# A nanobody against a RelE/StbE family toxin

The target is an addiction module toxin of the RelE/StbE family from Dielma fastidiosa.

Target sequence: MNYNLHYSPESFRDLEEIWSYIALELCNNEAADKMLDAIMNEIDKLIDFPNMGAALANIINIETNYRYIISDNYMIFYRIEQTDIYIDRILYTRRDYVHILFK

Starting nanobody (VHH) sequence: QVQLVESGGGLVQAGDSLRVSCAGSGFTRRIKSAGWFRQAPGKEREFVASITMAETTDYADSVRGRFTISRDNAESMMYLQMNSLKPEDTAVYYCAASESFTSLEGLSEEDLYWGQGTQVTVSS

Predicted starting complex, target first:
């Protein structure tokens, strides 16, 4: 089954935030762009393997259809709706993502 | 392969408005920024405006407040709205795109994808 991948506006802002932090800390735009490529390449695998991520409900006590994958230090939170994959947020693994996702 | 096609150029009077458009094809998620440059006769190509996929914008000082860049991700389109046009805005306007998530201003031209250009002429 062919899936379609959709990034939320918030996820693009998350990617911009990640880029800016790395670019500033390393003074190296190339390194920041490579990190974004790595994250987006991992996300691309969902087109072929939509269920490769783990169900978020298995690790938090909230009923949810969120799934997640991990790339480096970032969690990518996504949902599957029929043949569409929605990338909702891309967050540093140590952030309080429950508060962010369910505000 | 990334391809960029400009349209909307033309001849207008000073003080008029004009919108130029850039249609992209072959855009992948690797294209993180896009924007506009312009080249007047006998001058070097100069930066005009850029926009990232997160919609963060940057403008050359000469156009700030008069020009507005925007994008339509669903249609793979980018626009430059040019208001209060002056004769010194006369140039060929080029659409450009980058795999870097930064403003196009600081990037080498060799690292950009380019359109063919559209002529904008502003008469007195």

Residues are numbered sequentially along each chain, with no antibody numbering scheme. The site on the target is mostly helical. One stretch presents F12, R13, L15, E16 and W19, another presents N29, E30, D33, L36, D37, M40, N41 and D44, and a strand adds L5 and Y7. Hydrophobic side chains thus sit among several acidic ones.

In the starting complex, the binder's CDR1 loop faces target L36, D37, M40 and D44. CDR2 covers target F12, R13 and E16, while CDR3 reaches target E16, W19, D33 and L36. Each mutant is made from the baseline, meaning the best design so far, and is compared with it. All structures and binding effects here are computational estimates that experiments have yet to confirm.

## CDR3 and CDR2 along the target's F12–W19 stretch

T102→R changes a CDR3 threonine that rests against target W19. Predicted affinity increases, and the mutant becomes the baseline. The arginine keeps the W19 contact. Elsewhere, binder R29 gains contact with target L5 and Y7, binder R30 hydrogen-bonds to target N41, and binder F101 loses its backbone hydrogen bond to target D33. A positive charge plausibly suits this acidic surface, though the benefit may be partly indirect.

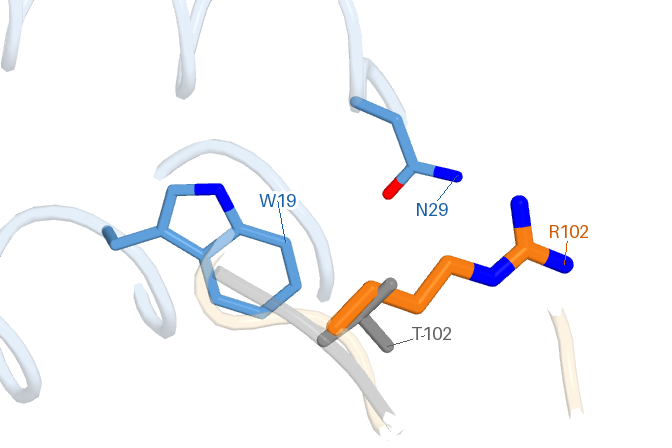
T102→R near target W19 and N29, with the old side chain gray, the new one orange and target residues blue. Dashes in these pictures mark polar contacts in a single prediction; the text counts only contacts that most of the models share.

In CDR2, A54→G removes a methyl group that lies against target F12, R13 and E16. The mutation is predicted to be neutral and is not kept. Glycine only grazes those residues, and binder R30 replaces binder R29 against target M40. The methyl group's packing appears to contribute little.

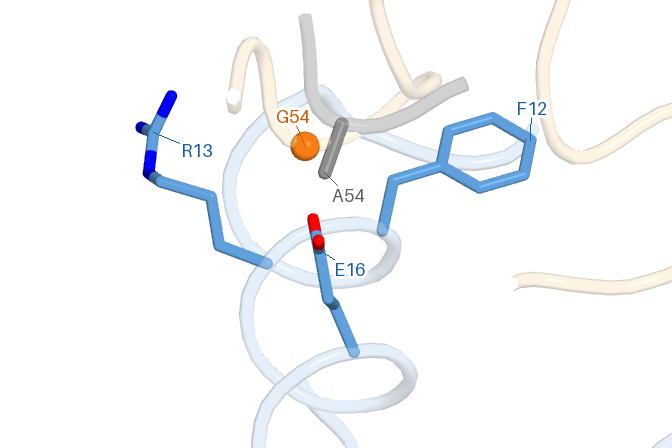
A54→G beside target F12, R13 and E16.

F101→L replaces the CDR3 ring that touches target L15, E16, W19 and L36. Predicted binding is about the same, so F101 stays. Leucine holds all of these but L15, which binder M53 picks up. Binder R102 gains contact with target N29 and a salt bridge to D33, while CDR1 loses contacts with target M40 and D37. An aliphatic side chain seems adequate here, perhaps because its neighbors compensate.

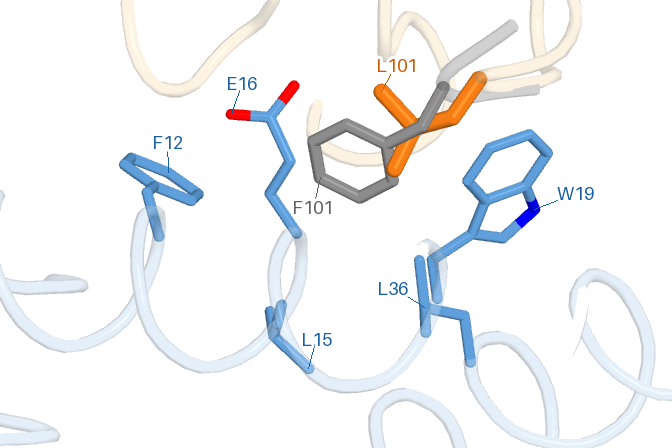
F101→L among target F12, L15, E16, W19 and L36.

A54→L puts a larger side chain where alanine meets target F12, R13 and E16. The predicted effect is neutral, and alanine is retained. The binder shifts on the target, with leucine touching F12, L15 and E16. Some contacts form, including binder M53 with target M40, and others break, including binder R29 with target L5 and Y7. The interface seems to absorb the bulk by rearranging, without net gain.

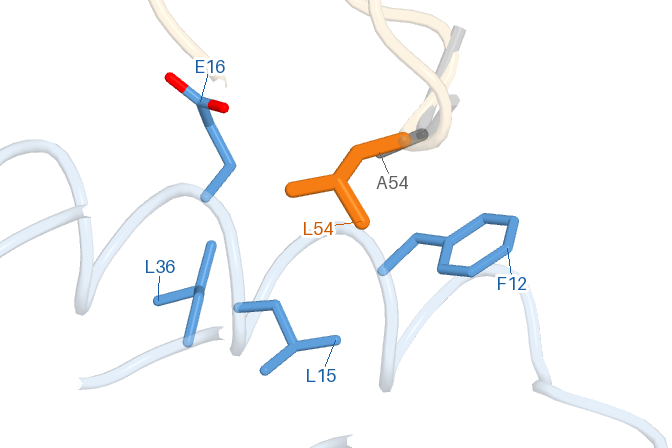
A54→L with target F12, L15, E16 and L36, the old binder overlaid on the new pose.

T52→K alters a CDR2 threonine that both lies against target E16 and hydrogen-bonds to it. This mutant underperforms in silico by a wide margin and is dropped. Lysine still touches E16 but makes no hydrogen bond, and contacts elsewhere with target L15, L36 and D37 are lost. Opposite charges do not guarantee a salt bridge: the short threonine probably places its hydroxyl where a long lysine cannot place its amine.

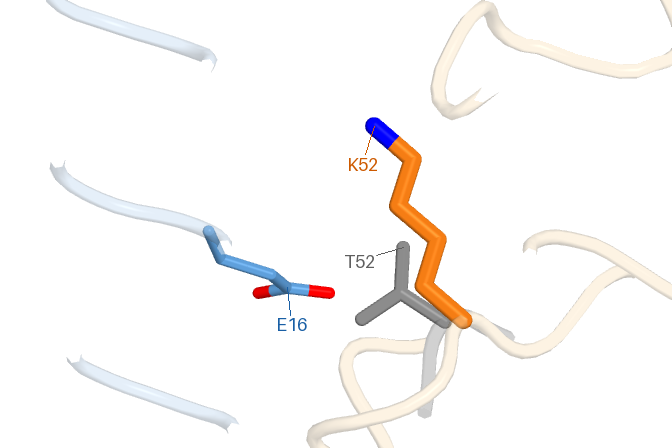
T52→K next to target E16.

R102→Y swaps the CDR3 arginine on target W19 for an aromatic residue. Predicted binding is weaker, so arginine remains. Tyrosine touches target W19 and N29 and hydrogen-bonds to the latter, but binder R29 leaves target M40 and binder R30 loses its salt bridge to target D37. Those losses, or the missing positive charge, may outweigh the new bond.

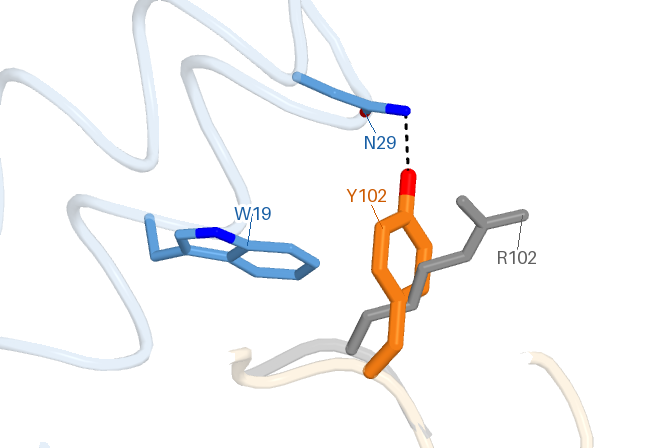
R102→Y beside target W19 and N29.

F101→Y adds a hydroxyl to the binder ring that contacts target L15, E16, W19 and L36. The mutation is predicted to be deleterious and is set aside. Tyrosine hydrogen-bonds to target E16 and, through its backbone, to D33, but no longer touches L15. Binder M53 reaches target M40, while CDR1 loses contacts with target Y7, M40 and D37. Since leucine is tolerated, the likely difficulty is fitting a polar group into a largely hydrophobic spot.

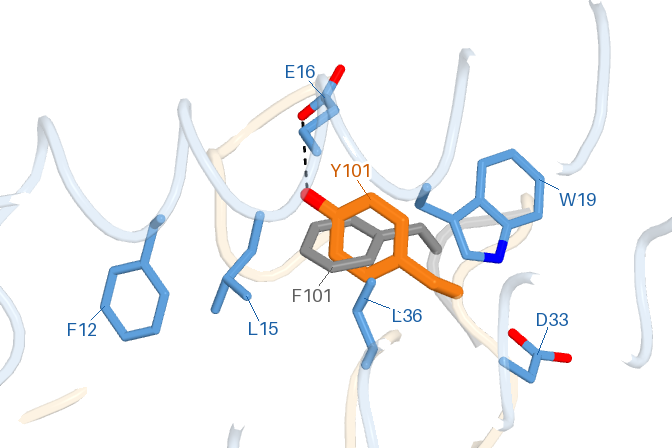
F101→Y among target F12, L15, E16, W19, D33 and L36.

## The loops around the target's D44, E16 and D33

R29→Y changes a CDR1 arginine that lies across target L5, Y7 and M40 and forms a salt bridge with D44. The mutant outperforms the baseline in silico and takes its place, now carrying R29→Y/T102→R. Tyrosine contacts target Y7 and M40 and hydrogen-bonds to D44. Binder R30 settles against target M40 and bonds to its backbone, and binder R102 pairs with target D33, although binder R30 and K32 lose their salt bridges to target D37. A ring may suit this hydrophobic patch while its hydroxyl still satisfies the aspartate.

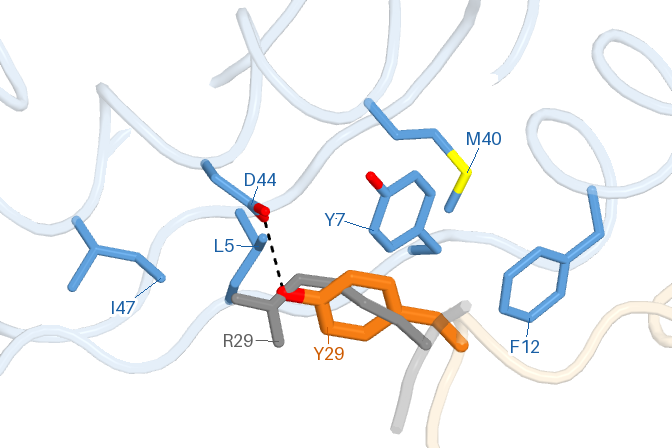
R29→Y with target L5, Y7, F12, M40, D44 and I47.

In CDR2, T56→I replaces a threonine that hydrogen-bonds to target E16. Predicted affinity decreases sharply, and the mutation is discarded. The mutant cannot be placed reliably on the target, so there are no new contacts to read. Isoleucine has no hydroxyl, which makes loss of the E16 bond a reasonable suspect, along with the added bulk.

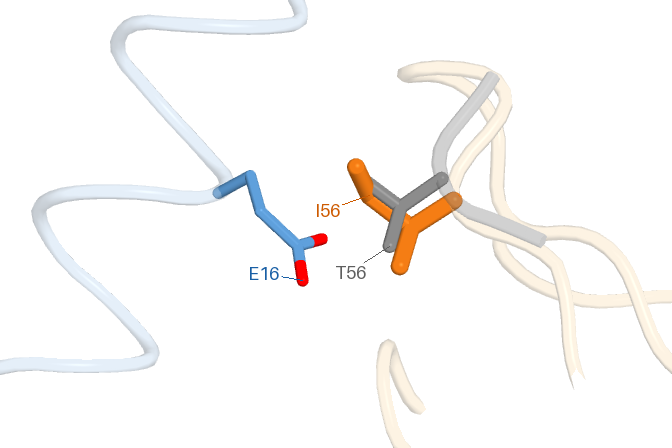
The T56→I position near target E16.

R102→V shortens the CDR3 residue that now touches target W19 and N29 and forms a salt bridge with D33. The predicted effect is strongly negative, and the baseline stands. Valine keeps only W19. Binder K32 regains target D37, but binder R30 loses its bond to the target M40 backbone and binder T52 packs less against target E16. With threonine, tyrosine and valine all trailing arginine, this position appears to favor reach combined with positive charge.

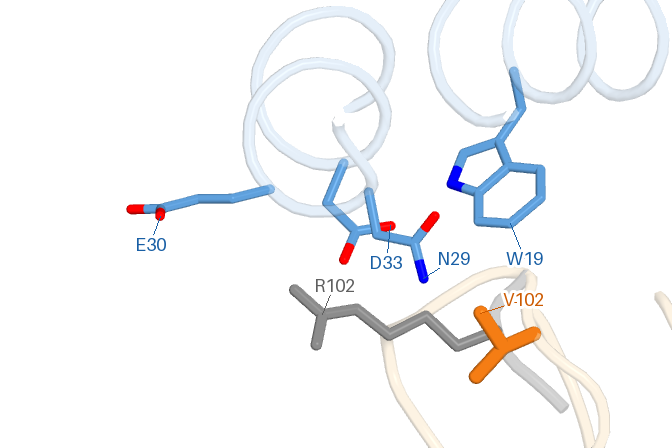
R102→V near target W19, N29, E30 and D33.

R30→F replaces a CDR1 arginine that leans on target M40, hydrogen-bonds to its backbone and to N41, and forms a salt bridge with D44. Predicted binding is much weaker, so R30 is kept. Phenylalanine finds no lasting contact, and binder Y29 loses its bond to target D44. Gains elsewhere, such as binder F101 touching target M40, apparently cannot replace a polar network that a phenyl ring has no way to join.

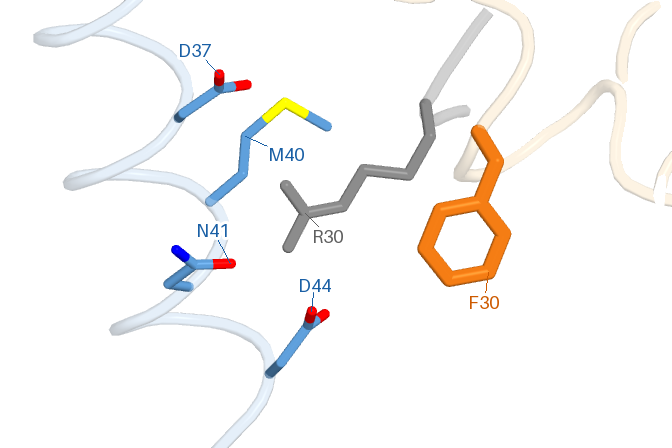
R30→F facing target D37, M40, N41 and D44.

T52→V exchanges the CDR2 hydroxyl that bonds to target E16 for a methyl group. This is predicted to be highly deleterious and is not carried forward. No dependable bound arrangement emerges. Valine is almost the same shape as threonine, so this result, together with the lysine mutant, points to the hydrogen bond as the important feature.

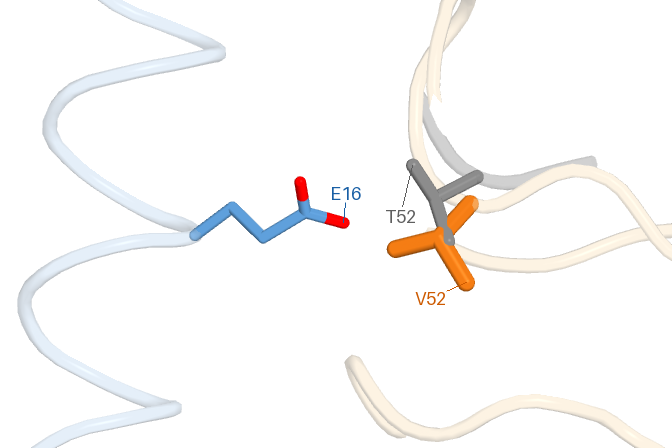
T52→V near target E16, with the mutant overlaid on the earlier design's pose.

## The target's F12 and M40, and the interface periphery

M53→I changes the CDR2 methionine resting on target F12. Predicted binding is stronger, and the baseline becomes R29→Y/M53→I/T102→R. Isoleucine touches the same residue and nothing else changes, so the contacts do not explain the gain. One possibility is that a stiffer, branched side chain gives up less freedom on binding.

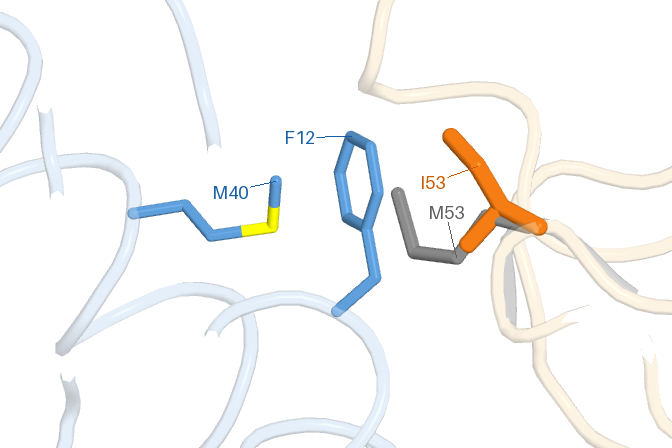
M53→I beside target F12 and M40.

S108→P alters a CDR3 serine with no stable contact to the target. Predicted affinity is essentially unchanged, and serine stays. Proline also remains clear of the target, and the loop seems to tolerate its more constrained backbone.

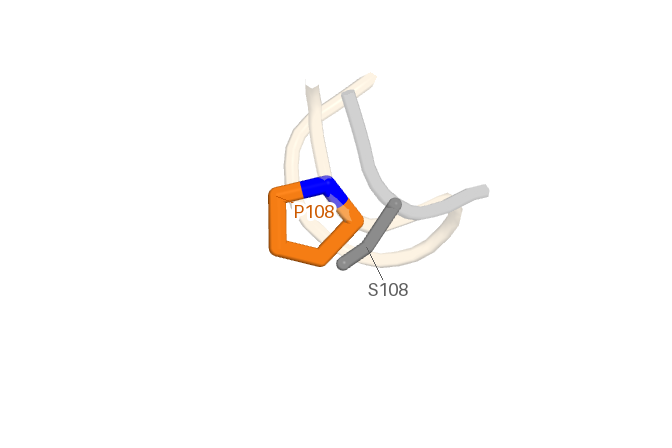
S108→P, with no target residue near enough to show.

R30→V puts a small hydrophobic residue in place of the CDR1 arginine, which in this baseline pairs with target D37 and D44 and bonds to N41 and the M40 backbone. The mutant underperforms in silico and is rejected. Valine makes no persistent contact, and binder K32 comes away from target L36. As with phenylalanine, the probable cost is the loss of arginine's charge and hydrogen bonds.

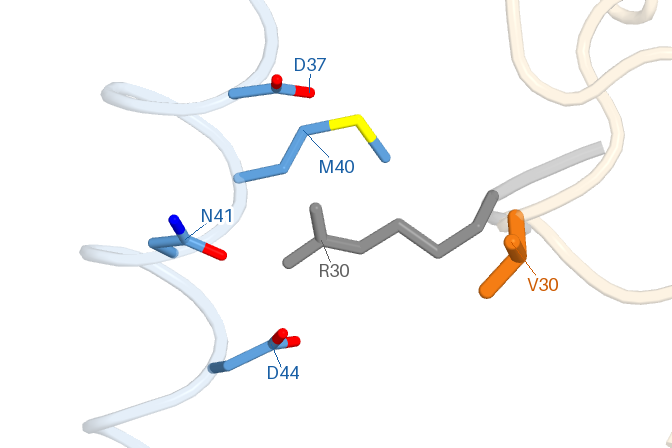
R30→V facing target D37, M40, N41 and D44.

K32→L removes the charge from a CDR1 residue lying against target L36. The predicted effect is neutral, leaving lysine in place. Leucine touches target M40 instead, and binder Y29 adds packing against target D44. The lysine has no salt bridge in this baseline, which may be why its charge is dispensable.

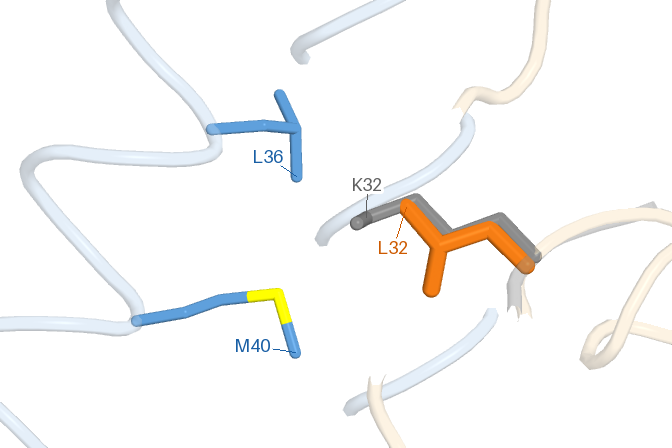
K32→L near target L36 and M40.

S103→N changes a CDR3 serine that has no lasting partner on the target. The mutant performs about as well as the baseline in silico and is not adopted. Asparagine finds no partner either, which likely explains the lack of effect.

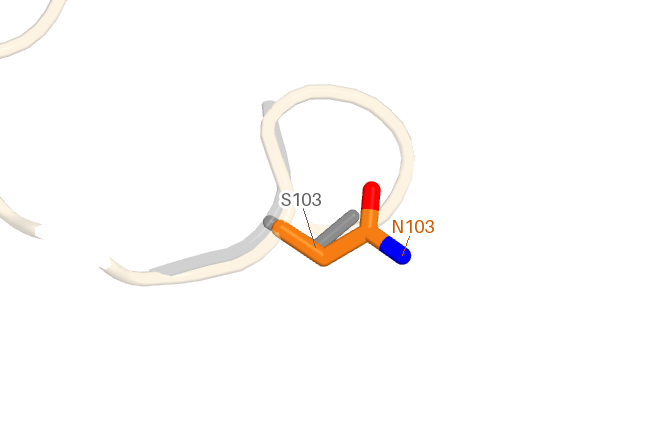
S103→N, with no target residue within drawing range.

## The whole interface

The best design overall carries R29→Y/M53→I/T102→R. Its predicted binding is much stronger than that of the starting nanobody, and its interface is modeled with confidence.

Final sequence: QVQLVESGGGLVQAGDSLRVSCAGSGFTYRIKSAGWFRQAPGKEREFVASITIAETTDYADSVRGRFTISRDNAESMMYLQMNSLKPEDTAVYYCAASESFRSLEGLSEEDLYWGQGTQVTVSS

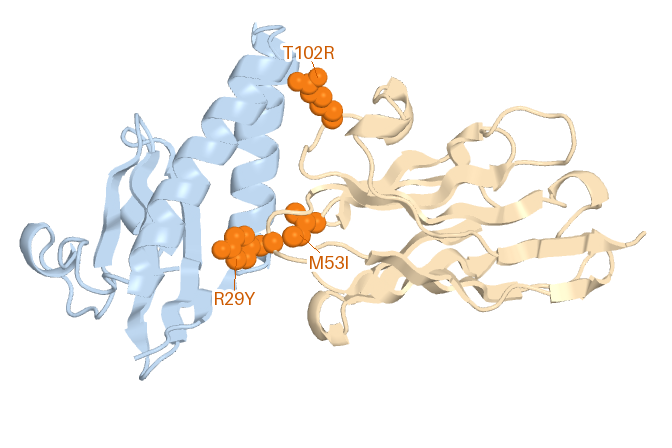
The final complex, with the target pale blue, the binder pale orange and the side chains changed by R29→Y/M53→I/T102→R as orange spheres.

The predictions favor a binder that covers the target's hydrophobic residues while giving the nearby acidic ones well-placed partners. In CDR1, this means tyrosine at 29, lying over target L5, Y7, F12 and M40 and bonding to D44, and arginine at 30 to engage target D37, M40, N41 and D44. In CDR2, they favor threonines at 52 and 56 for target E16, with isoleucine at 53 against target F12. In CDR3, they favor a nonpolar phenylalanine or leucine at 101 and an arginine at 102 that spans target W19, N29 and D33. Binder S100 also bonds to target D33, but its importance is untested.

Binder positions 32, 54, 103 and 108 tolerate the substitutions tried, with no predicted gain. The changes to avoid are hydrophobic replacements at 30, loss of the threonine hydroxyl at 52 or 56, an added ring hydroxyl at 101, and uncharged residues at 102.